# Nanobody Substitutions at the Surface of a HigA Antidote Protein

The target is an addiction module antidote protein of the HigA family, from Pseudomonadota.

Target sequence: MPMHDPPHPGQSLREDILPAINMSISALALHLGYSRGQLSTIINGHAGISAELAYRLELAGLGNARMWLAMQAAYDLWQAEHREHPPIKRLHVSQ

Starting nanobody, numbered sequentially along the chain: QLQLVESGGGLVQAGGSLRLSCTASGSAVGMGWFRQGPGKEREFVAYIGMNRGSIYYADSVKGRFTISRDNAKNTLYLQMNSLKSEDTAVYYCAAFHLGAPNGLVWGKGTRVTVSS

Here is the predicted structure of the unmutated complex.
Amino acid sequence: MPMHDPPHPGQSLREDILPAINMSISALALHLGYSRGQLSTIINGHAGISAELAYRLELAGLGNARMWLAMQAAYDLWQAEHREHPPIKRLHVSQ
Amino acid sequence: QLQLVESGGGLVQAGGSLRLSCTASGSAVGMGWFRQGPGKEREFVAYIGMNRGSIYYADSVKGRFTISRDNAKNTLYLQMNSLKSEDTAVYYCAAFHLGAPNGLVWGKGTRVTVSS
Repeated sequence: MPMHDPPHPGQSLREDILPAINMSISALALHLGYSRGQLSTIINGHAGISAELAYRLELAGLGNARMWLAMQAAYDLWQAEHREHPPIKRLHVSQ
Repeated sequence: QLQLVESGGGLVQAGGSLRLSCTASGSAVGMGWFRQGPGKEREFVAYIGMNRGSIYYADSVKGRFTISRDNAKNTLYLQMNSLKSEDTAVYYCAAFHLGAPNGLVWGKGTRVTVSS
């Protein structure tokens, strides 16, 4: 199967987590020790899930920190792969 | 409580394919696969959300593995193609379940061995 464009993991928070726990962004942010603005920026895909947030989500019973970080990495790498770059030559390593 | 039962593991030659299944006894927010190779930490493989079906893959398996689900059967699948020796691991189904003490419920695992 070909690779697909992974959504930002904030989409999973918005579409899977928040409805399942029946909480507003404000309520979840308060619970995690974040401001509403901070969490909203992440949920809307304008900032990444940090290791700190990933761990707080795990402590709250909302997944696994390694899962959140892997999802963020998949998103970031896909974005980087599909962006224009200057020519970069392969480095040669003498054995 | 939510229970997960994996199946489909086995011995396969490099370049081959296997399909893993995981049947859940109830609903979950999302489900996924993790694996633990010999002497390694458990690592994320793939995830699928249960509402919109958002799908994520670890870089090591993208393009080779496909996660899917059958809602009518409460069953999660992992189609593994172009298998490599480094894919040898115990594969665990995990479910994102709000009733669980740690937020995730784990299956017992199914062993996959890829021979060269």

Every structure and effect described here is a computed prediction, and none rests on a binding experiment.

## 1. R52W and Y56R

What happens if the nanobody takes both R52W and Y56R, in and beside its second binding loop, CDR2? R52 rests against target E15. Y56 lies on target P6, P7 and M71 and hydrogen-bonds to the backbone of P7 and H8.

The candidate is a poorer predicted binder, so the starting design remains the template, the best design so far and the one on which substitutions are made. No reliable bound arrangement emerges. Losing a ring that fits against prolines is a plausible cause, but either substitution could be responsible.

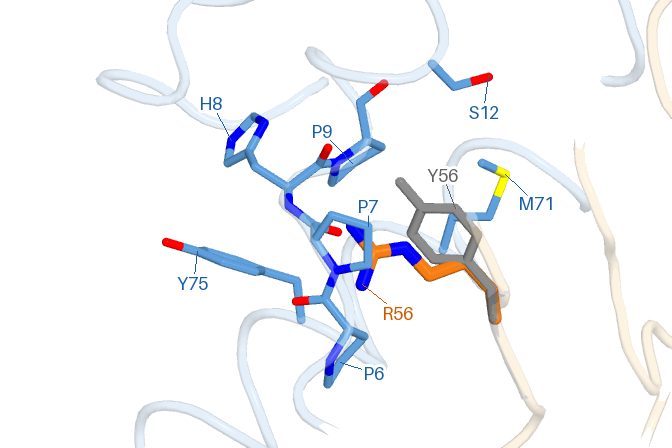
Y56R laid onto the template's pose near target P6, P7, H8 and M71, with the old side chain gray, the new one orange and target residues blue. Here and below, any dashes link polar atoms that lie close in one sampled model; some don't hold up in repeat predictions, and the text doesn't count them.

## 2. V29R and Y56L

How does Y56L fare together with V29R? Binder V29, in CDR1, touches target D16, while Y56 covers the target's prolines and M71.

This pair is expected to hurt and is set aside. The nanobody cannot be placed with confidence, so any pairing of arginine with D16 is speculation. Leucine lacks tyrosine's flat face and hydroxyl, which may matter, though the two effects cannot be separated here.

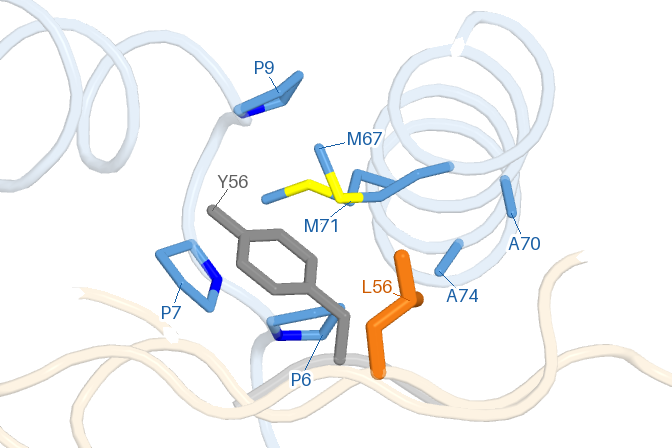
Y56L beside target P6, P7, P9 and M71.

## 3. Y47F

Does the hydroxyl of framework residue Y47 matter? It hydrogen-bonds to target D16 while the ring leans on M67 and M71, and Y47F removes only that hydroxyl.

The substitution is predicted to be tolerated, with no gain, and the template keeps tyrosine. F47 still meets both methionines, which suggests that the lost bond contributes little in this setting.

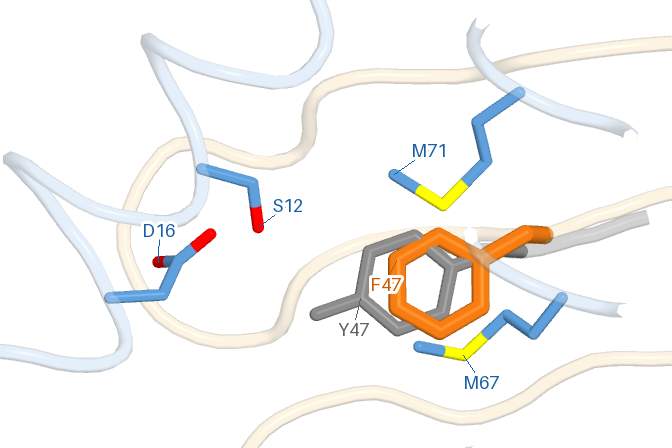
Y47F with target D16, M67 and M71.

## 4. V29K and S54P

What should we expect from V29K combined with S54P? Binder V29 sits against target D16, and S54 in CDR2 makes a hydrogen bond to target Q11.

By the score the candidate is inferior, and neither substitution is kept. Its position on the target is uncertain. Proline removes the hydroxyl and constrains the loop's backbone, while lysine brings a long charged chain to a compact site; either might disturb the fit.

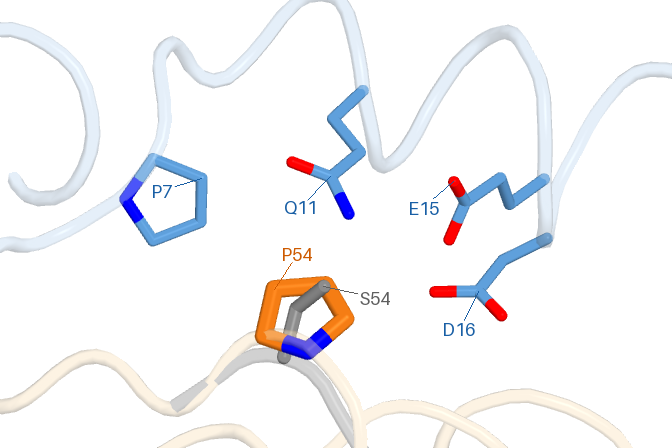
S54P near target P7, Q11 and E15.

## 5. L104E

Binder L104, near the end of CDR3, lies against N64 in a target loop. What does a negative charge do there, as in L104E?

Predicted binding is about level, and the template stays. E104 hydrogen-bonds to N64 but comes close to the like charge of target E58, so benefit and cost may cancel. Other contacts rearrange too: binder F96, for example, trades target I17 and L62 for N64.

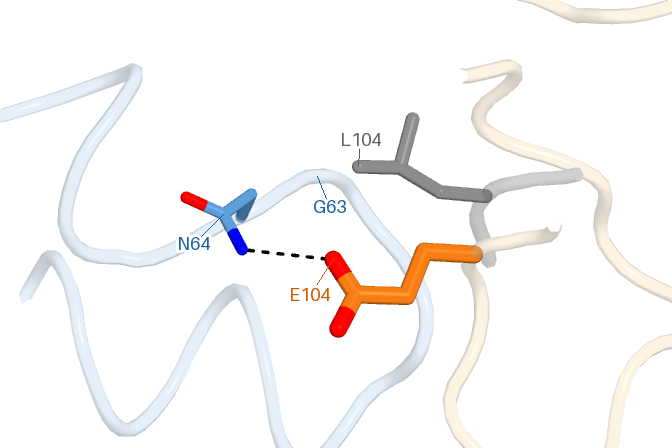
L104E next to target G63 and N64.

## 6. I55T

Binder I55 only grazes target H4, P6 and P7. Will the smaller, more polar side chain of I55T make a difference?

It is expected neither to help nor to hurt, and is not carried forward. T55 keeps a faint contact with P6. Threonine preserves isoleucine's branching next to the backbone, and there was probably little packing to lose.

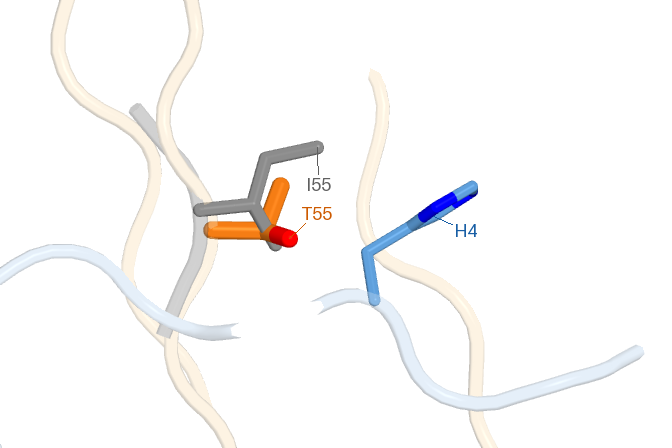
I55T alongside target H4.

## 7. Y56V

What does Y56V do by itself? It puts a short, branched hydrophobic group in place of the tyrosine that spans target P6, P7 and M71 and bonds to the backbone of P7 and H8.

The substitution is predicted to be damaging, and Y56 stays. No dependable model of the complex results. Valine cannot make side-chain hydrogen bonds and is probably too short to bridge the target's N-terminal loop and the helix carrying M71.

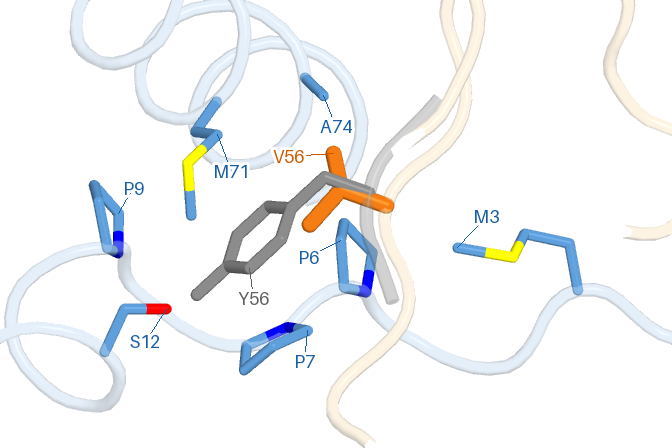
Y56V among target P6, P7, P9 and M71.

## 8. Y56L

Leucine reaches farther than valine. How does Y56L alone compare with the tyrosine lying on target P6, P7 and M71?

It gives a poorer predicted binder, leaving the template as it is. The binding geometry is again unresolved. Since both aliphatic residues fall short, hydrophobicity alone seems insufficient, and the site probably needs the ring, the hydroxyl or both.

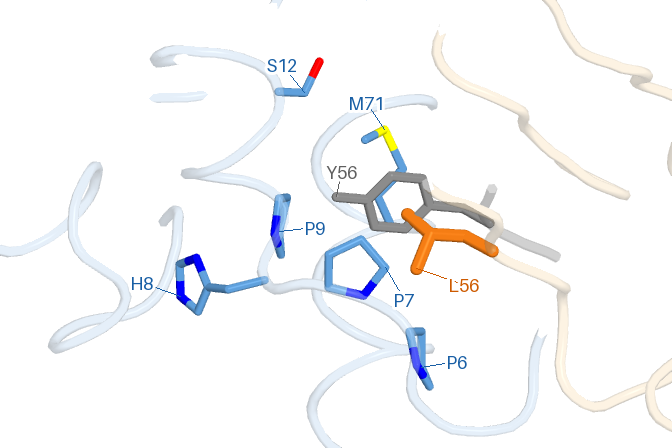
Y56L with target P6, P7, H8 and M71.

## 9. L104Y

Suppose the binder leucine that touches target N64 becomes aromatic. What follows from L104Y?

The candidate is inferior by the score and is dropped. With no trustworthy placement, there are no new contacts to read. Glutamate is tolerated here, so polarity is an unlikely culprit, and the rigid bulk of the ring may be harder to accommodate.

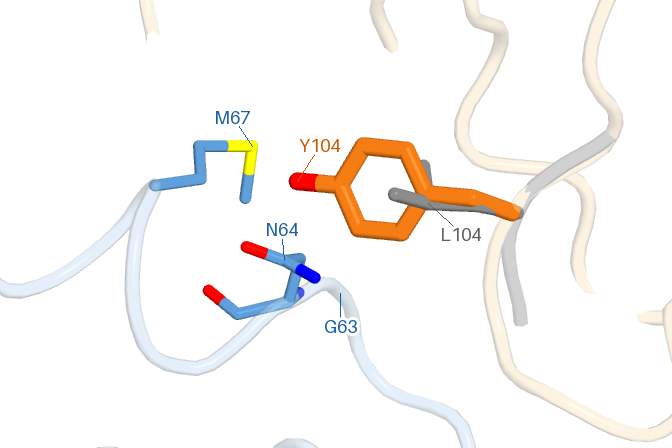
L104Y overlaid on the template's pose, near target G63, N64 and M67.

## 10. N51F

In CDR2, N51 hydrogen-bonds to the backbone of target E15. What comes of exchanging its amide for a ring with N51F?

The exchange is expected to hurt, and N51 is retained. The prediction settles on no convincing complex. A phenyl ring cannot supply the amide's hydrogen bond, and it may also crowd the target's backbone.

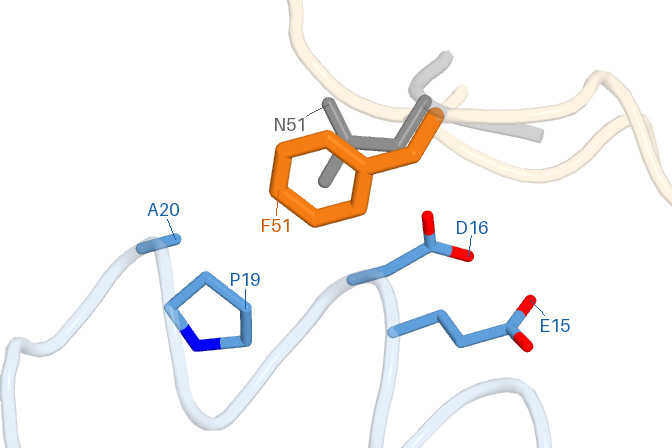
N51F superimposed on the template's pose beside target E15, D16, P19 and A20.

## 11. R52S

Binder R52 lies against the acidic target residue E15. What happens when R52S removes both its length and its positive charge?

The result is a far better predicted binder, which becomes the template. S52 still touches E15 and now hydrogen-bonds to target D16 through both side chain and backbone. Binder N51 adds a backbone bond to D16 as well. The small residue probably lets the loop settle around this aspartate, whereas arginine, despite its complementary charge, showed only packing.

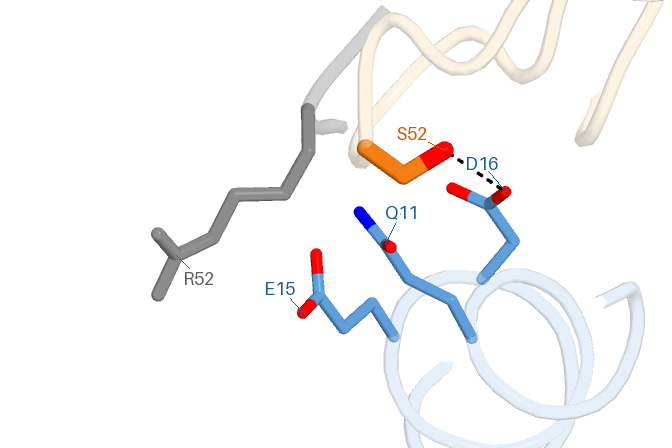
R52S facing target Q11, E15 and D16.

## 12. Y56V and G103Y

With S52 in place, how do Y56V and G103Y perform together? Binder Y56 contacts target P6, P7, P9 and M71 and bonds to the backbone of P7 and H8. G103, in CDR3, merely brushes target G61 and G63.

The pair is predicted to be severely damaging and is discarded. The nanobody shifts: V56 meets A70 and M71 but leaves the prolines, binder S54 and I55 lose their bonds to target Q11 and H4, and Y103 hardly reaches G61. This fits a role for Y56 as an anchor, although G103Y may share the blame.

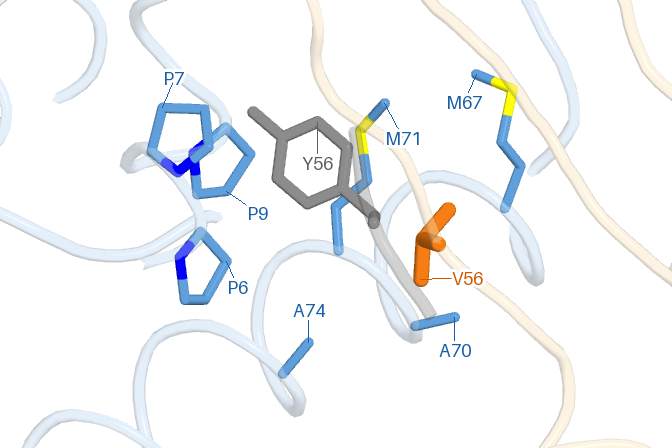
Y56V with target P6, P7, P9, A70 and M71.

## 13. S54L

Which suits binder position 54 more, serine's hydrogen bond to target Q11 or the larger nonpolar surface offered by S54L?

Leucine is predicted to be advantageous and joins S52 in the template. It nestles against target P7, Q11 and E15, while nearby binder Y56 gains packing on H8 and loses it on P6. Glutamine and glutamate have hydrocarbon stems below their polar tips, and covering these along with the proline likely outweighs an exposed hydrogen bond.

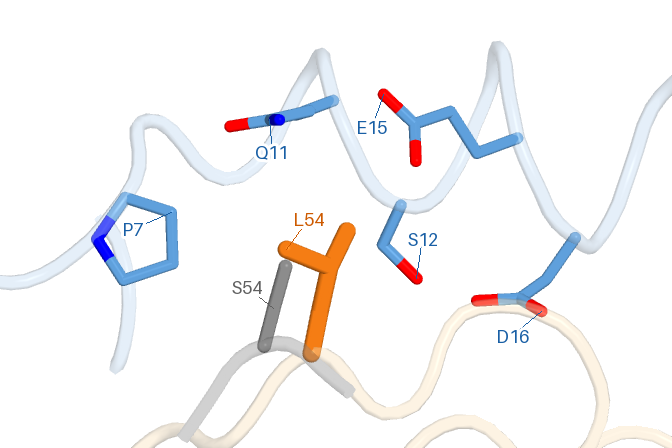
S54L beside target P7, Q11 and E15.

## 14. F96Y

Near the start of CDR3, F96 presses on the hydrophobic target residues I17 and L62. What does the added hydroxyl of F96Y do?

It is expected to hurt, so the template is unchanged. Y96 keeps both contacts and adds G63, and binder Y47 picks up a bond to target D16. However, binder N51 and S52 lose their backbone bonds to D16, and N51 its bond to E15. Making room for the hydroxyl may nudge CDR2 out of alignment.

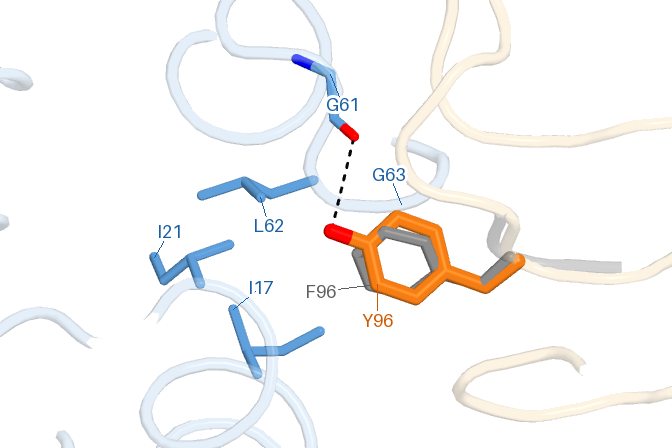
F96Y near target I17, L62 and G63.

## 15. F96I

And if the same ring, resting on target I17 and L62, gives way to a smaller aliphatic side chain through F96I?

This candidate is superior by the score and takes over as the template. I96 contacts L62 and G63 and no longer packs against I17. In CDR2, N51 gains packing on target D16 and S52 on E15. Together with the tyrosine result, this suggests that less bulk at position 96 lets CDR2 sit more snugly.

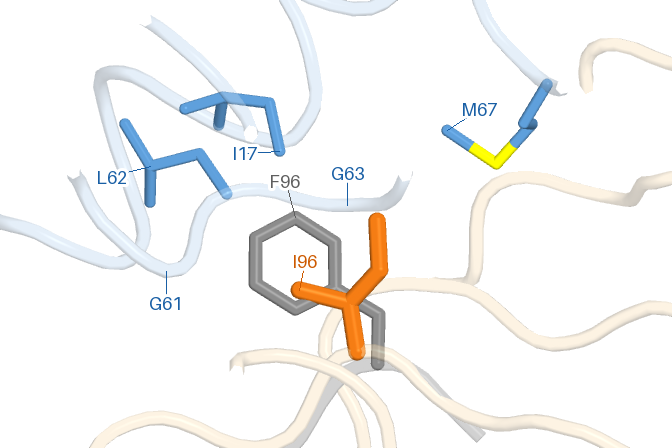
F96I with target I17, L62 and G63.

## 16. G49D

Binder G49, at the start of CDR2, has no side chain and scarcely meets target D16. What is the effect of giving it one with G49D?

The candidate is a far poorer predicted binder and goes no further. No credible docked structure is obtained. A likely reason is that the new carboxylate would sit beside that of D16, repelling the residue around which CDR2 builds its hydrogen bonds.

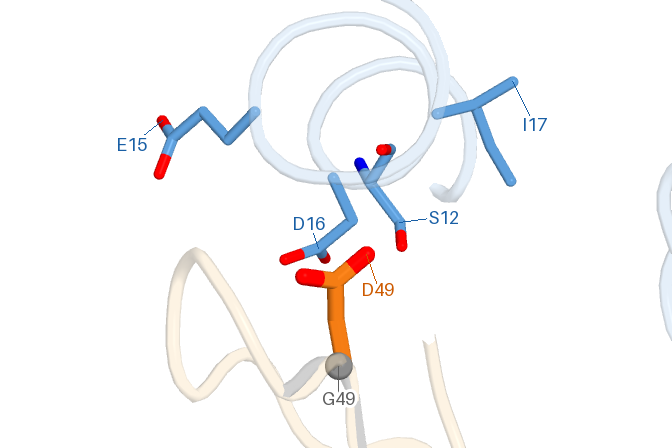
G49D laid onto the template's pose by target S12, E15, D16 and I17.

## 17. G103A

Binder G103 makes only glancing contact with target G61 and G63. Does the methyl group added by G103A change anything?

The substitution is predicted to be tolerated but brings no advantage, so glycine stays. A103 just skims G61, and neighboring binder N102 now rests on that residue. The position seems too peripheral for a methyl group to matter much.

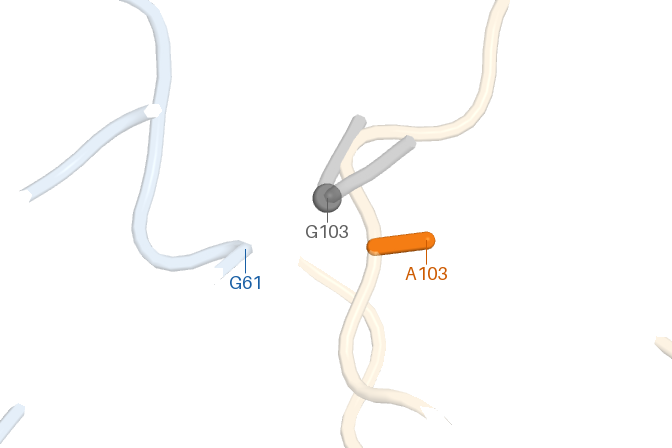
G103A next to target G61.

## 18. G49F and L104E

What results from pairing G49F with L104E? In the template, G49 is barely within reach of target D16, and L104 lies on target G63 and N64.

The combination is expected to help, and both substitutions enter the template. F49 packs against target S12, D16, W68 and M71, spanning two helices, while binder Y47 gives up M71. E104 has only slight contact with G63 and N64. The ring plausibly fills a space that glycine left empty. L104E's neutral result on an earlier template fits that reading, but G49F is not tested alone, so the gain belongs to the pair.

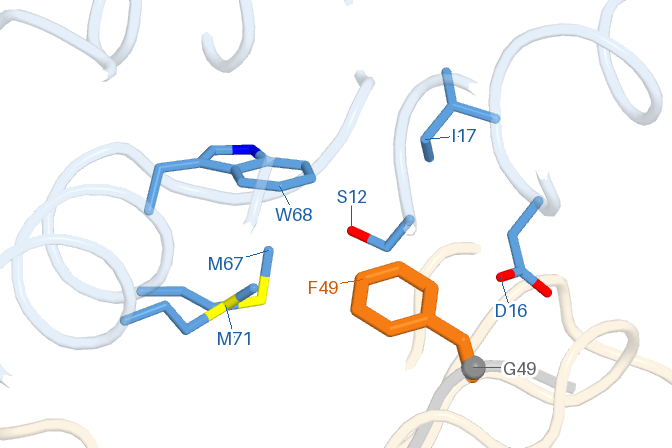
G49F among target S12, D16, W68 and M71.

## 19. N51R and L54A

How does CDR2 respond to N51R with L54A? Binder N51 bonds to the backbone of target E15 and, through its own backbone, to D16. L54 covers target P7, Q11 and S12.

The candidate is about equal by the score, and the template stands. R51 preserves both bonds and reaches target P19, while A54 loses most of leucine's packing. Binder I55 and Y56 gain hydrogen bonds to target H4 and P7, respectively. Gains may offset losses, so neither substitution can be called neutral by itself.

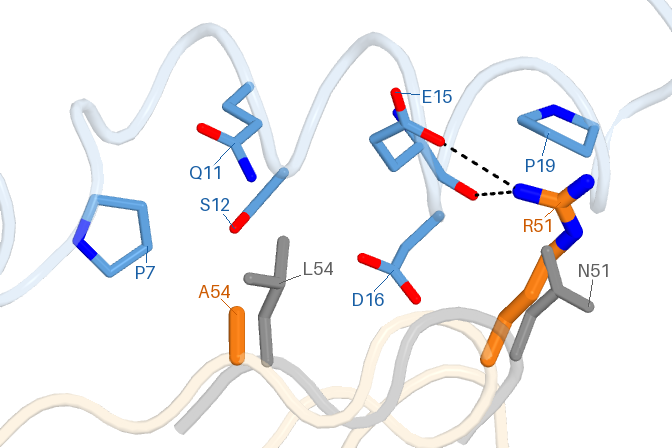
N51R and L54A with target P7, Q11, S12, E15, D16 and P19.

## The resulting design and what the target favors

The best design overall is candidate 18, which carries G49F, R52S, S54L, F96I and L104E. It is a far better predicted binder than the start, and its interface is modelled with confidence.

Final sequence: QLQLVESGGGLVQAGGSLRLSCTASGSAVGMGWFRQGPGKEREFVAYIFMNSGLIYYADSVKGRFTISRDNAKNTLYLQMNSLKSEDTAVYYCAAIHLGAPNGEVWGKGTRVTVSS

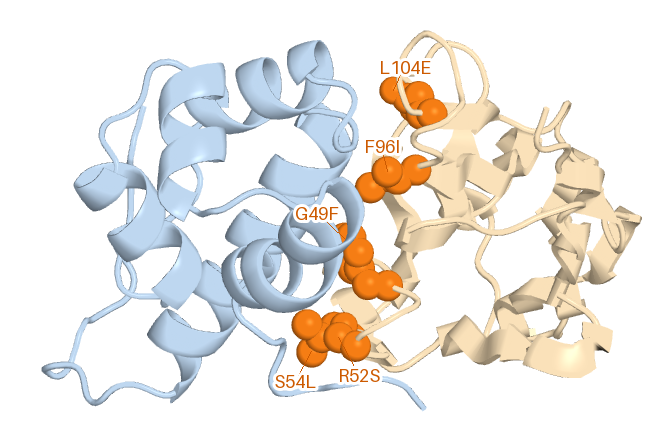
The whole final complex, with the target pale blue, the binder pale orange and side chains that differ from the start as orange spheres.

The predictions favor a binder that meets target E15 and D16 with close hydrogen bonds. Serine at binder position 52 gives the standout gain, and position 51 appears to need a hydrogen-bond donor, either asparagine or, in the one pairing tried, arginine.

Around this polar center they favor well-fitted rings and nonpolar side chains. Binder Y56 links the target's proline-rich loop to M71, L54 covers target P7, Q11 and S12, and F49, introduced with E104, reaches target W68 and M71. At position 96, isoleucine is preferred to either aromatic residue tried. In the final model, binder F34, F44 and Y47 gather around target M67, V29 touches D16 and A20, and L98 meets A20 and I21. Binder E41 and K62 form salt bridges with target R66 and E81, though their contribution is untested.

The predictions argue against replacing binder Y56 with an aliphatic residue, placing an acid at 49 beside target D16, or putting phenylalanine at 51 or tyrosine at 96 or 104. They leave room for modest changes at binder positions 47, 55 and 103, where the conservative substitutions tried make little difference.